# Mutating a minibinder against a Bacillus DUF4429 domain-containing protein

The binder covers a surface of a Bacillus DUF4429 domain-containing protein that runs from a helical segment rich in aliphatic side chains, across polar loops, to strands bearing both hydrophobic and charged residues.

Target sequence: MKSVKLVTGKLTVDNEKVTIKPNMINRLLGKRTIDIYFEDITKVDVRKPSLFTRGVISFKFTPRTGYKKGKIGLASQDNSLIFKKKHRKFIAEVVSTIGK

Starting binder sequence: SEEMMRRAINVAKELVLELNRKYPGFEIPASALTKKVYKKYVKLYGGLSKKDLKKLKKIARPVAKNLVLQVRLKRYLRRKASGGSDEDEDDN

Predicted complex (target, then binder):
Amino acid sequence: MKSVKLVTGKLTVDNEKVTIKPNMINRLLGKRTIDIYFEDITKVDVRKPSLFTRGVISFKFTPRTGYKKGKIGLASQDNSLIFKKKHRKFIAEVVSTIGK
Amino acid sequence: SEEMMRRAINVAKELVLELNRKYPGFEIPASALTKKVYKKYVKLYGGLSKKDLKKLKKIARPVAKNLVLQVRLKRYLRRKASGGSDEDEDDN
Repeated sequence: MKSVKLVTGKLTVDNEKVTIKPNMINRLLGKRTIDIYFEDITKVDVRKPSLFTRGVISFKFTPRTGYKKGKIGLASQDNSLIFKKKHRKFIAEVVSTIGK
Repeated sequence: SEEMMRRAINVAKELVLELNRKYPGFEIPASALTKKVYKKYVKLYGGLSKKDLKKLKKIARPVAKNLVLQVRLKRYLRRKASGGSDEDEDDN
């Protein structure tokens, strides 16, 4: 199990799921902590960081029964995180672990 | 304090929503949004001490930066879902 604080929240990966925990500001904006099991993930989209843009990791997944998406508006992207160049190795490890 | 943070976040959220309505597609710089958040907060919640104003300055910047990032993230994901063009500046 490995956990790293990214820009917009913390990403934790273990042997069967990822956990996305929003930072304090995003929690107050209505984002929620969510667990996404690897078997439910259909695609992992990554935008690589550059000198002028930050990276984005997004987990496309099939929601389980009872999953409730976060509140509308600016907080609607519960399944995505923004990361910096220094997080590239961790993001690569996450993508490799999931295999999607 | 948590209350000041909640107020600042609500001020920033309303400013971003208003700007998005008036100027669709405009990407407000984080520094500009920081100043707008500070000014509007002071207008709405007058009677702030020098200590409170100093705290507000420390809060307004990270709040504004976070909201700018969330707007950019939302726009990126919306474009990707609609099949829009890739972003060339994503290469490292």

In the starting design, a 92-residue minibinder, helix 1 lies against the target's Ile25, Leu28 and Leu29. Binder helix 3 extends from that patch past target Gln77 to Val56, Ile82, Arg47 and Asp45. All structures and binding outcomes here are computer predictions, not measurements. Every mutation is in the binder, and each design is made from, and compared with, the best design so far.

## Gln70→Phe

Predicted affinity increases with Gln70→Phe. The glutamine, in helix 3, hydrogen-bonds to the target's Asn26 and Lys31, whereas phenylalanine packs against target Leu29, Lys31 and Leu74. The pose shifts, bringing binder Met5 onto target Ile25. Covering these leucines and the lysine's hydrocarbon stem is probably worth more than the lost hydrogen bonds. Phe70 is carried forward.

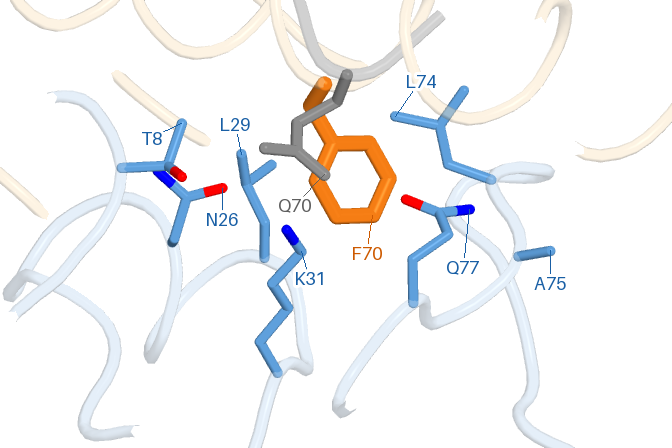
Gln70→Phe near target Asn26, Leu29, Lys31 and Leu74, with the old side chain gray, the new one orange and target residues blue. Each close-up shows one of several predicted models, with close polar atoms joined by dashes; the discussion ignores those that don't recur across predictions.

## Ile9→Val + Asp90→Lys

The design with Ile9→Val + Asp90→Lys is predicted to bind more tightly. In helix 1, the smaller valine keeps the target's Leu28 and Leu29 but gives up Ile25. In the C-terminal tail, Lys90 grazes target Phe52 and Thr53, where aspartate had no lasting contact. Either change could be responsible, and both are retained.

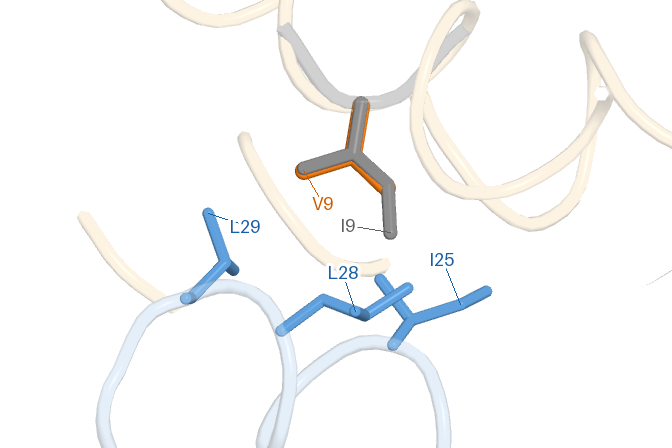
Ile9→Val beside target Ile25, Leu28 and Leu29.

## Leu77→Asn

Leu77→Asn sharply decreases predicted affinity. This helix 3 leucine rests on the target's Gln77; asparagine instead hydrogen-bonds to target Ser80. Binder Leu73 also loses target Gln77, and binder Asp91 loses target Thr53. The new bond apparently cannot replace nonpolar packing, even among polar neighbours, and Leu77 stays.

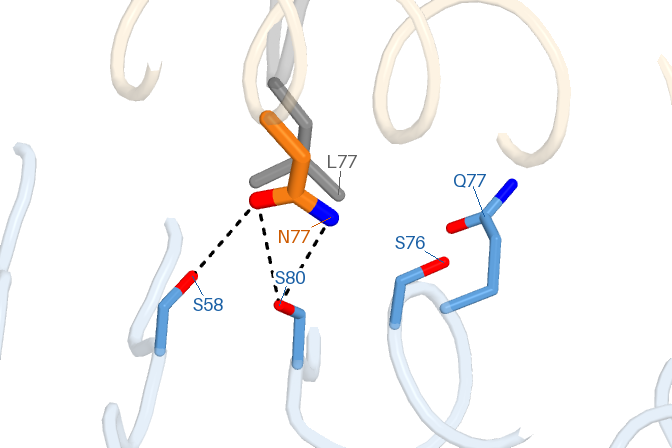
Leu77→Asn with target Ser58, Ser76, Gln77 and Ser80.

## Met5→Glu + Arg6→Gln

With Met5→Glu + Arg6→Gln, the binder is predicted to bind more weakly. Met5 touches the target's Met24 and Ile25, but glutamate keeps only Met24. Arg6 lies against target Leu28, which the shorter glutamine hardly reaches. Both helix 1 changes reduce coverage of the hydrophobic patch, a plausible shared cause, and neither is kept.

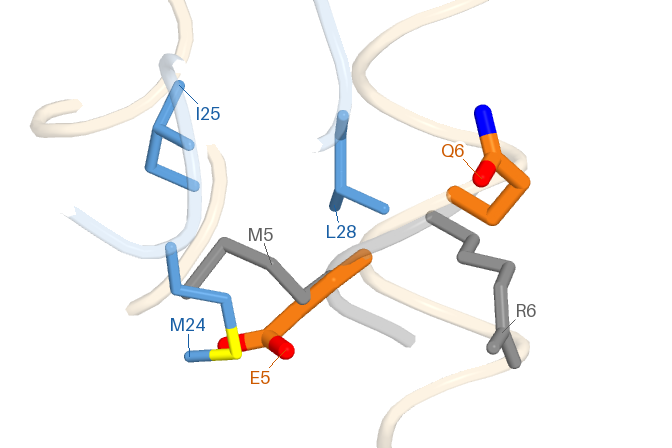
Met5→Glu + Arg6→Gln opposite target Met24, Ile25 and Leu28.

## Phe70→Arg + Leu73→Phe

Predicted affinity decreases steeply for Phe70→Arg + Leu73→Phe. Arg70 still touches the target's Leu29 and hydrogen-bonds to its backbone, but loses the phenylalanine's packing on target Lys31 and Gln77 and its backbone bond to Gln77. Phe73 retains target Val56, Gln77 and Ser80 but loses Ile82. In the tail, binder Glu89 loses its salt bridge to target Arg47, and Asp91 leaves target Thr53. A positive charge beside Lys31 and a rigid ring at 73 could each fit poorly. The pair is dropped.

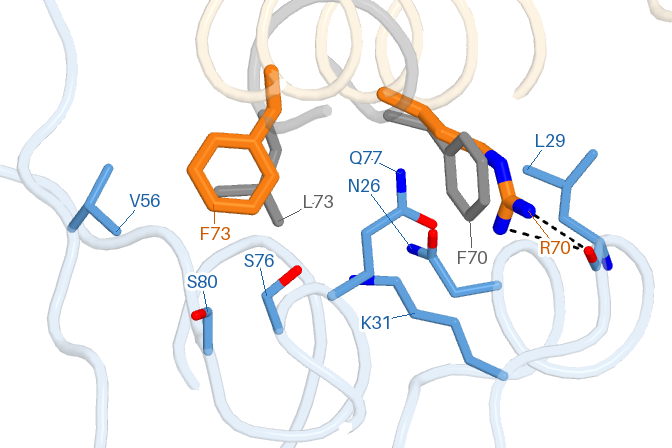
Phe70→Arg + Leu73→Phe among target Leu29, Lys31, Val56, Gln77 and Ser80.

## Tyr76→Met + Leu77→Val

Tyr76→Met + Leu77→Val is predicted to bind far more weakly. Met76 meets the target's Arg47 and Val56, as tyrosine did, while the short Val77 leaves target Gln77 and only brushes target Ser76. Binder Lys80 gains a salt bridge to target Asp45, but the tail's Glu89 bridge and Asp91 packing disappear. Lost reach at 77 is a plausible cause, although removing the aromatic ring may also matter. Both are rejected.

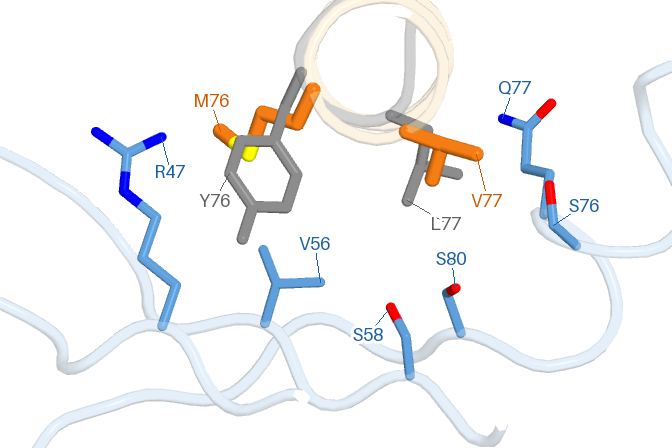
Tyr76→Met + Leu77→Val near target Arg47, Val56, Ser76 and Gln77.

## Val9→Ala + Lys74→Phe

A large decrease in predicted affinity follows Val9→Ala + Lys74→Phe. Alanine scarcely reaches the target's Leu28 and Leu29, against which valine packs. In helix 3, Phe74 exchanges the lysine's faint contact with target Gln77 for packing on target Leu74. The same Glu89 and Asp91 contacts are lost. Alanine may be too small for the leucine patch, though its effect is not isolated, and the design is set aside.

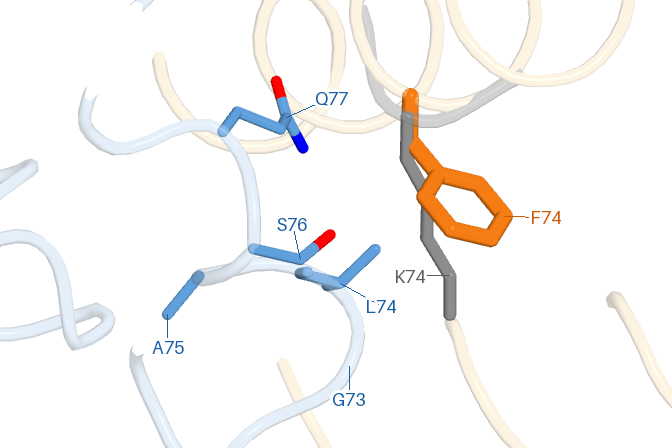
Lys74→Phe beside target Leu74, Ala75, Ser76 and Gln77.

## Leu77→Met + Asp91→Pro

Predicted affinity decreases with Leu77→Met + Asp91→Pro. Methionine preserves the packing on the target's Gln77. Asp91 packs on target Thr53 and hydrogen-bonds to the backbones of target Phe52 and Arg54, whereas proline, which lacks a backbone NH, holds no stable contact. Binder Lys80 pairs with target Asp45, but the Phe70 backbone bond and Glu89 salt bridge go. Detachment of the tail may explain the result. Neither mutation is adopted.

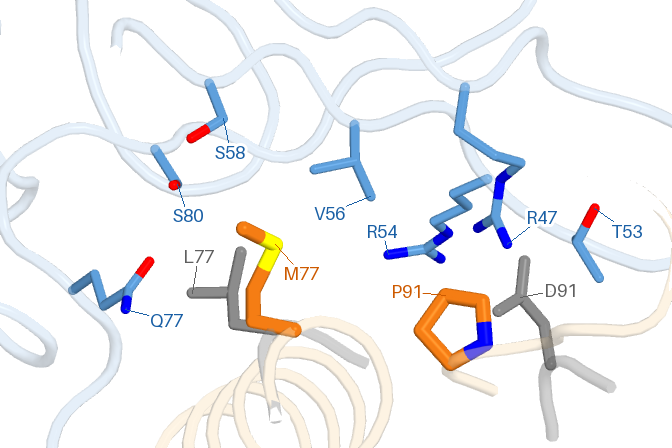
Leu77→Met + Asp91→Pro with target Thr53, Arg54, Gln77 and Ser80.

## Glu89→Ile

Glu89→Ile leaves predicted affinity about the same. Isoleucine finds no steady partner, so the salt bridge to the target's Arg47 is gone, as is binder Asp91's packing on target Thr53. These tail contacts seem to contribute little, which makes their loss an unlikely explanation for the earlier decreases. Glu89 remains.

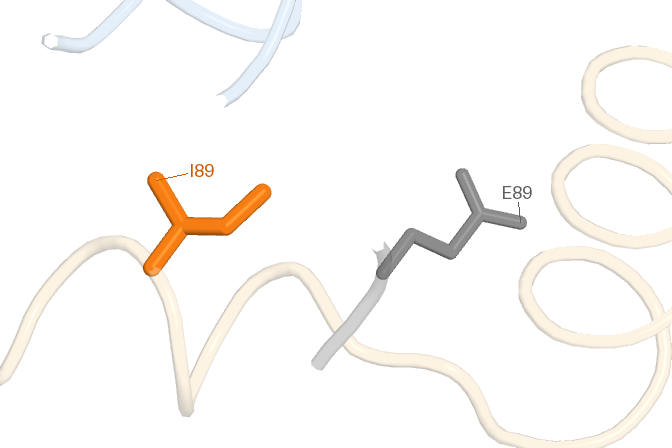
Glu89→Ile, with the old binder laid onto the new pose and no target residue near enough to draw.

## Met5→Trp + Lys74→Thr

Predicted binding is essentially unchanged by Met5→Trp + Lys74→Thr. Tryptophan covers the target's Met24 and Ile25, as methionine does. Threonine turns the lysine's light touch on target Gln77 into a hydrogen bond, while binder Asp91 leaves target Thr53. Extra bulk and an extra bond bring no net benefit, so the best design so far stands.

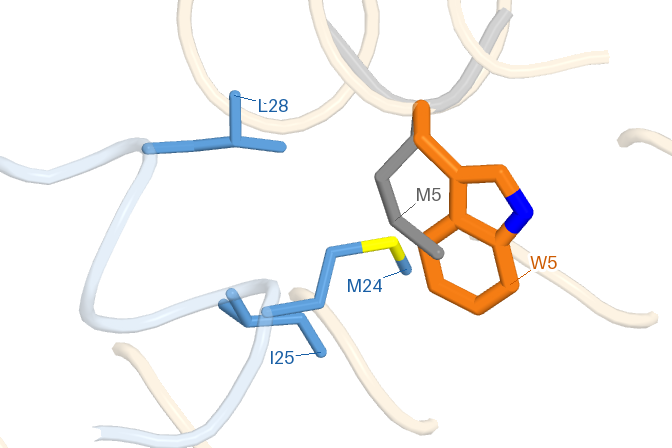
Met5→Trp against target Met24, Ile25 and Leu28.

## Val9→Ile + Lys13→Ile

The binder carrying Val9→Ile + Lys13→Ile is predicted to bind more weakly. Ile9 regains the target's Ile25 and keeps Leu28 but loses Leu29, which Ile13 touches just as lysine did. Binder Met5 leaves target Met24, and Asp91 leaves target Thr53. Together with the earlier Ile9→Val design, this hints that valine seats helix 1 better, but neither comparison changes position 9 alone. The pair is discarded.

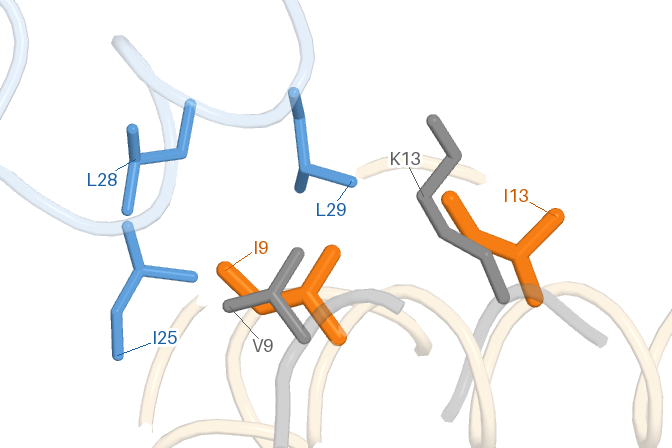
Val9→Ile + Lys13→Ile facing target Ile25, Leu28 and Leu29.

## Leu77→Phe

Leu77→Phe decreases predicted affinity. The ring keeps the target's Gln77 and adds Ser58 and Ser80, but its neighbours suffer: binder Leu73 loses target Ser80, binder Tyr76 loses target Val56, and binder Lys80 loses target Asp45. The bulkier side chain may prop this end of helix 3 away from the strands. Leucine is retained.

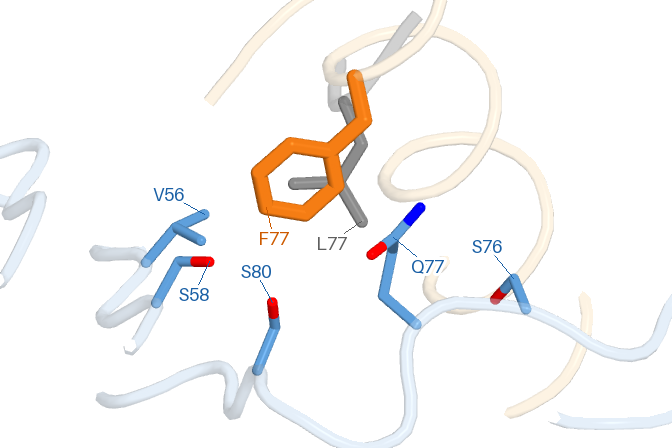
Leu77→Phe among target Val56, Ser58, Gln77 and Ser80.

## Val9→Asn + Leu77→Lys

Val9→Asn + Leu77→Lys is predicted to bind much more weakly. The model yields no reliable pose, so new contacts cannot be assigned. Polar groups replace both the valine on the target's Leu28 and Leu29 and the leucine on target Gln77, presumably disrupting packing in both helices. The design is not pursued.

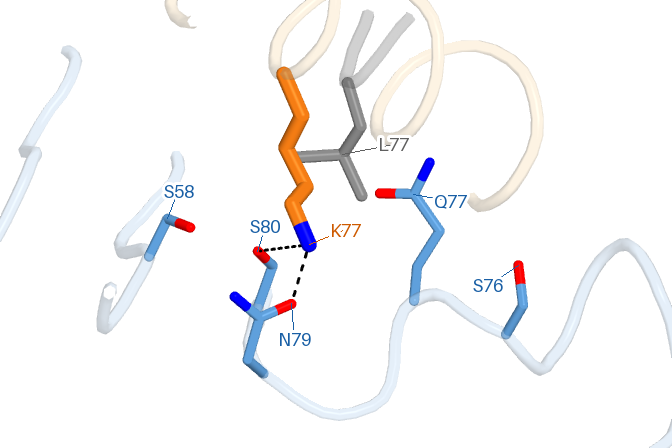
Leu77→Lys near target Ser58, Ser76, Gln77, Asn79 and Ser80.

## Val63→Met

Val63→Met alone produces a large decrease in predicted affinity. Both side chains pack on the target's Ile25 from helix 3. With methionine, however, binder Met5 loses target Met24 and Ile25, and binder Phe70 loses target Leu29. The longer chain probably crowds the patch and displaces other binder residues. Val63 stays.

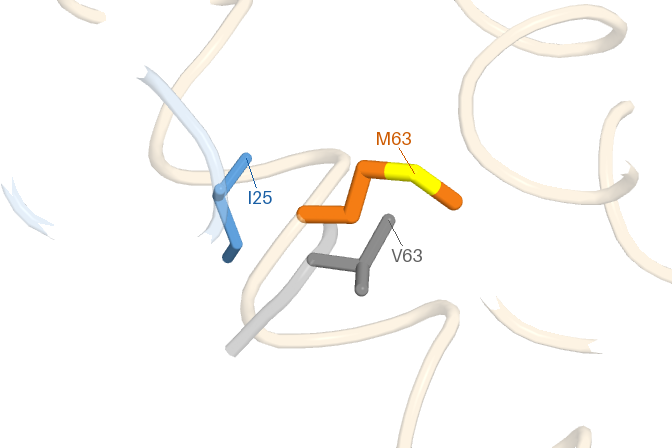
Val63→Met next to target Ile25.

## Lys74→Ala

Lys74→Ala makes little difference to predicted affinity. Lysine and alanine both only skim the target's Gln77, so the long charged side chain appears dispensable. This points toward Ala9 in the earlier Val9→Ala + Lys74→Phe design, although a penalty from the bulky Phe74 remains possible. Lys74 is left in place.

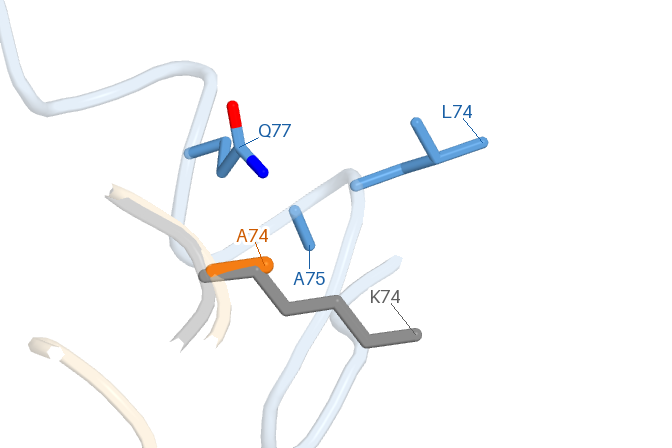
Lys74→Ala beside target Leu74, Ala75 and Gln77.

## Asp88→Lys + Asp91→Phe

Predicted affinity increases with Asp88→Lys + Asp91→Phe. Neither residue at 88 holds a steady contact. Phe91 gives up the aspartate's bond to the target's Phe52 but packs against target Arg47, Arg54, Val56 and Ile82, and its backbone hydrogen-bonds to target Thr53 and Arg54. Binder Glu89 trades its salt bridge for a backbone bond to Arg47, and Leu73 leaves target Ser80. A ring lying among aliphatic residues and arginine stems could anchor the tail, though the reduced negative charge may also help. Both mutations are carried forward.

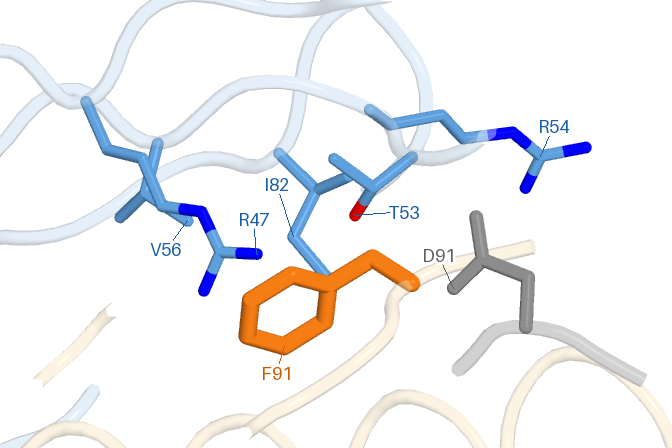
Asp91→Phe with target Arg47, Thr53, Arg54, Val56 and Ile82, the old binder laid onto the new pose.

## Leu77→Ile

With Leu77→Ile, predicted affinity holds roughly level. Isoleucine packs on the target's Gln77 as leucine does, and binder Leu73 regains target Ser80. Matching leucine's size and nonpolar character seems sufficient here. The best design so far keeps Leu77.

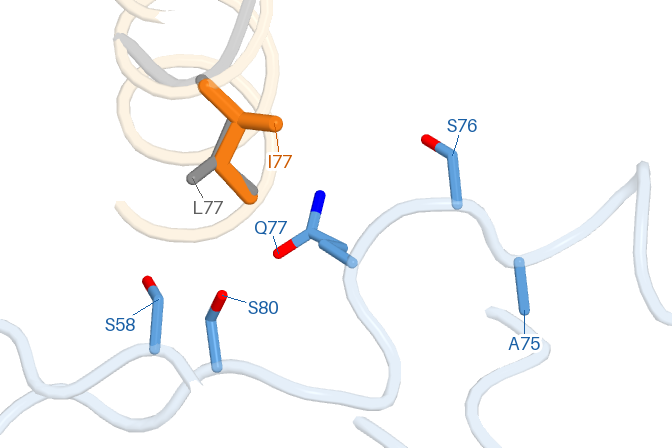
Leu77→Ile near target Ser58, Ser76, Gln77 and Ser80.

## Met5→Ile

Met5→Ile is predicted to bind about as tightly. Methionine now spans the target's Met24, Ile25 and Leu28, while isoleucine touches only Met24. The additional packing seems to matter little, so the loss of Ile25 alone is unlikely to explain the earlier Met5→Glu + Arg6→Gln result. Met5 is kept.

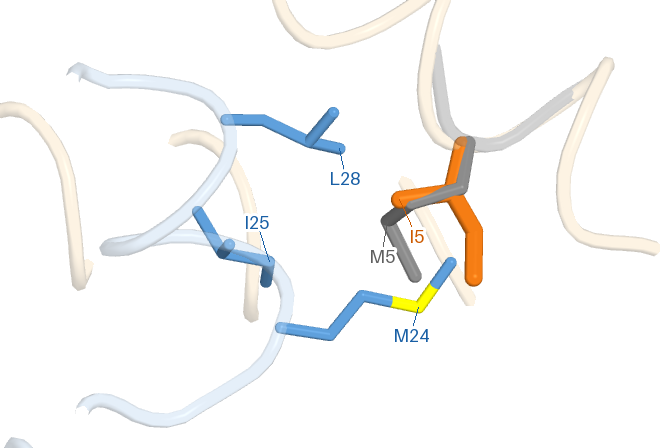
Met5→Ile opposite target Met24, Ile25 and Leu28.

## The overall best design

The best design combines Ile9→Val + Gln70→Phe + Asp88→Lys + Asp90→Lys + Asp91→Phe. It is predicted to bind far more tightly than the starting design, with a confidently modelled interface.

Final binder sequence: SEEMMRRAVNVAKELVLELNRKYPGFEIPASALTKKVYKKYVKLYGGLSKKDLKKLKKIARPVAKNLVLFVRLKRYLRRKASGGSDEKEKFN

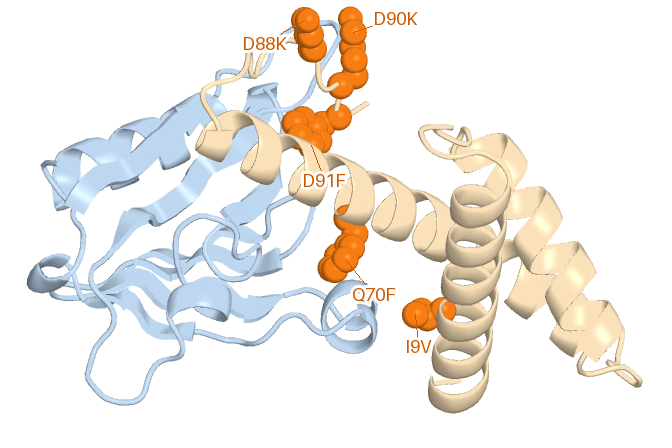
The final complex, with the target pale blue, the binder pale orange and side chains that differ from the start as orange spheres.

## What the target wants from a binder

At the target's Ile25, Leu28 and Leu29, the predictions favor compact hydrophobic side chains, with valine at binder positions 9 and 63, and an aromatic Phe70 spanning target Leu29, Lys31 and Gln77. Binder Asn66 hydrogen-bonds to target Asn23 and Asn26 in both the starting and final designs, although it is never varied.

Toward the strands, they favor leucine or isoleucine at binder position 77. Binder Leu73 and Tyr76 cover target Val56, and the tail's Phe91 lies among target Arg47, Arg54, Val56 and Ile82; the evidence for these three comes only from paired mutations.

The predictions disfavor methionine at binder position 63 and asparagine or phenylalanine at 77. Less certainly, they disfavor alanine or asparagine at 9, arginine at 70 and proline at 91. Positions 5, 74 and 89 tolerate some substitution. Overall, well-fitted nonpolar packing appears to count for more than an added hydrogen bond or salt bridge, while bulk that displaces neighbouring residues is best avoided.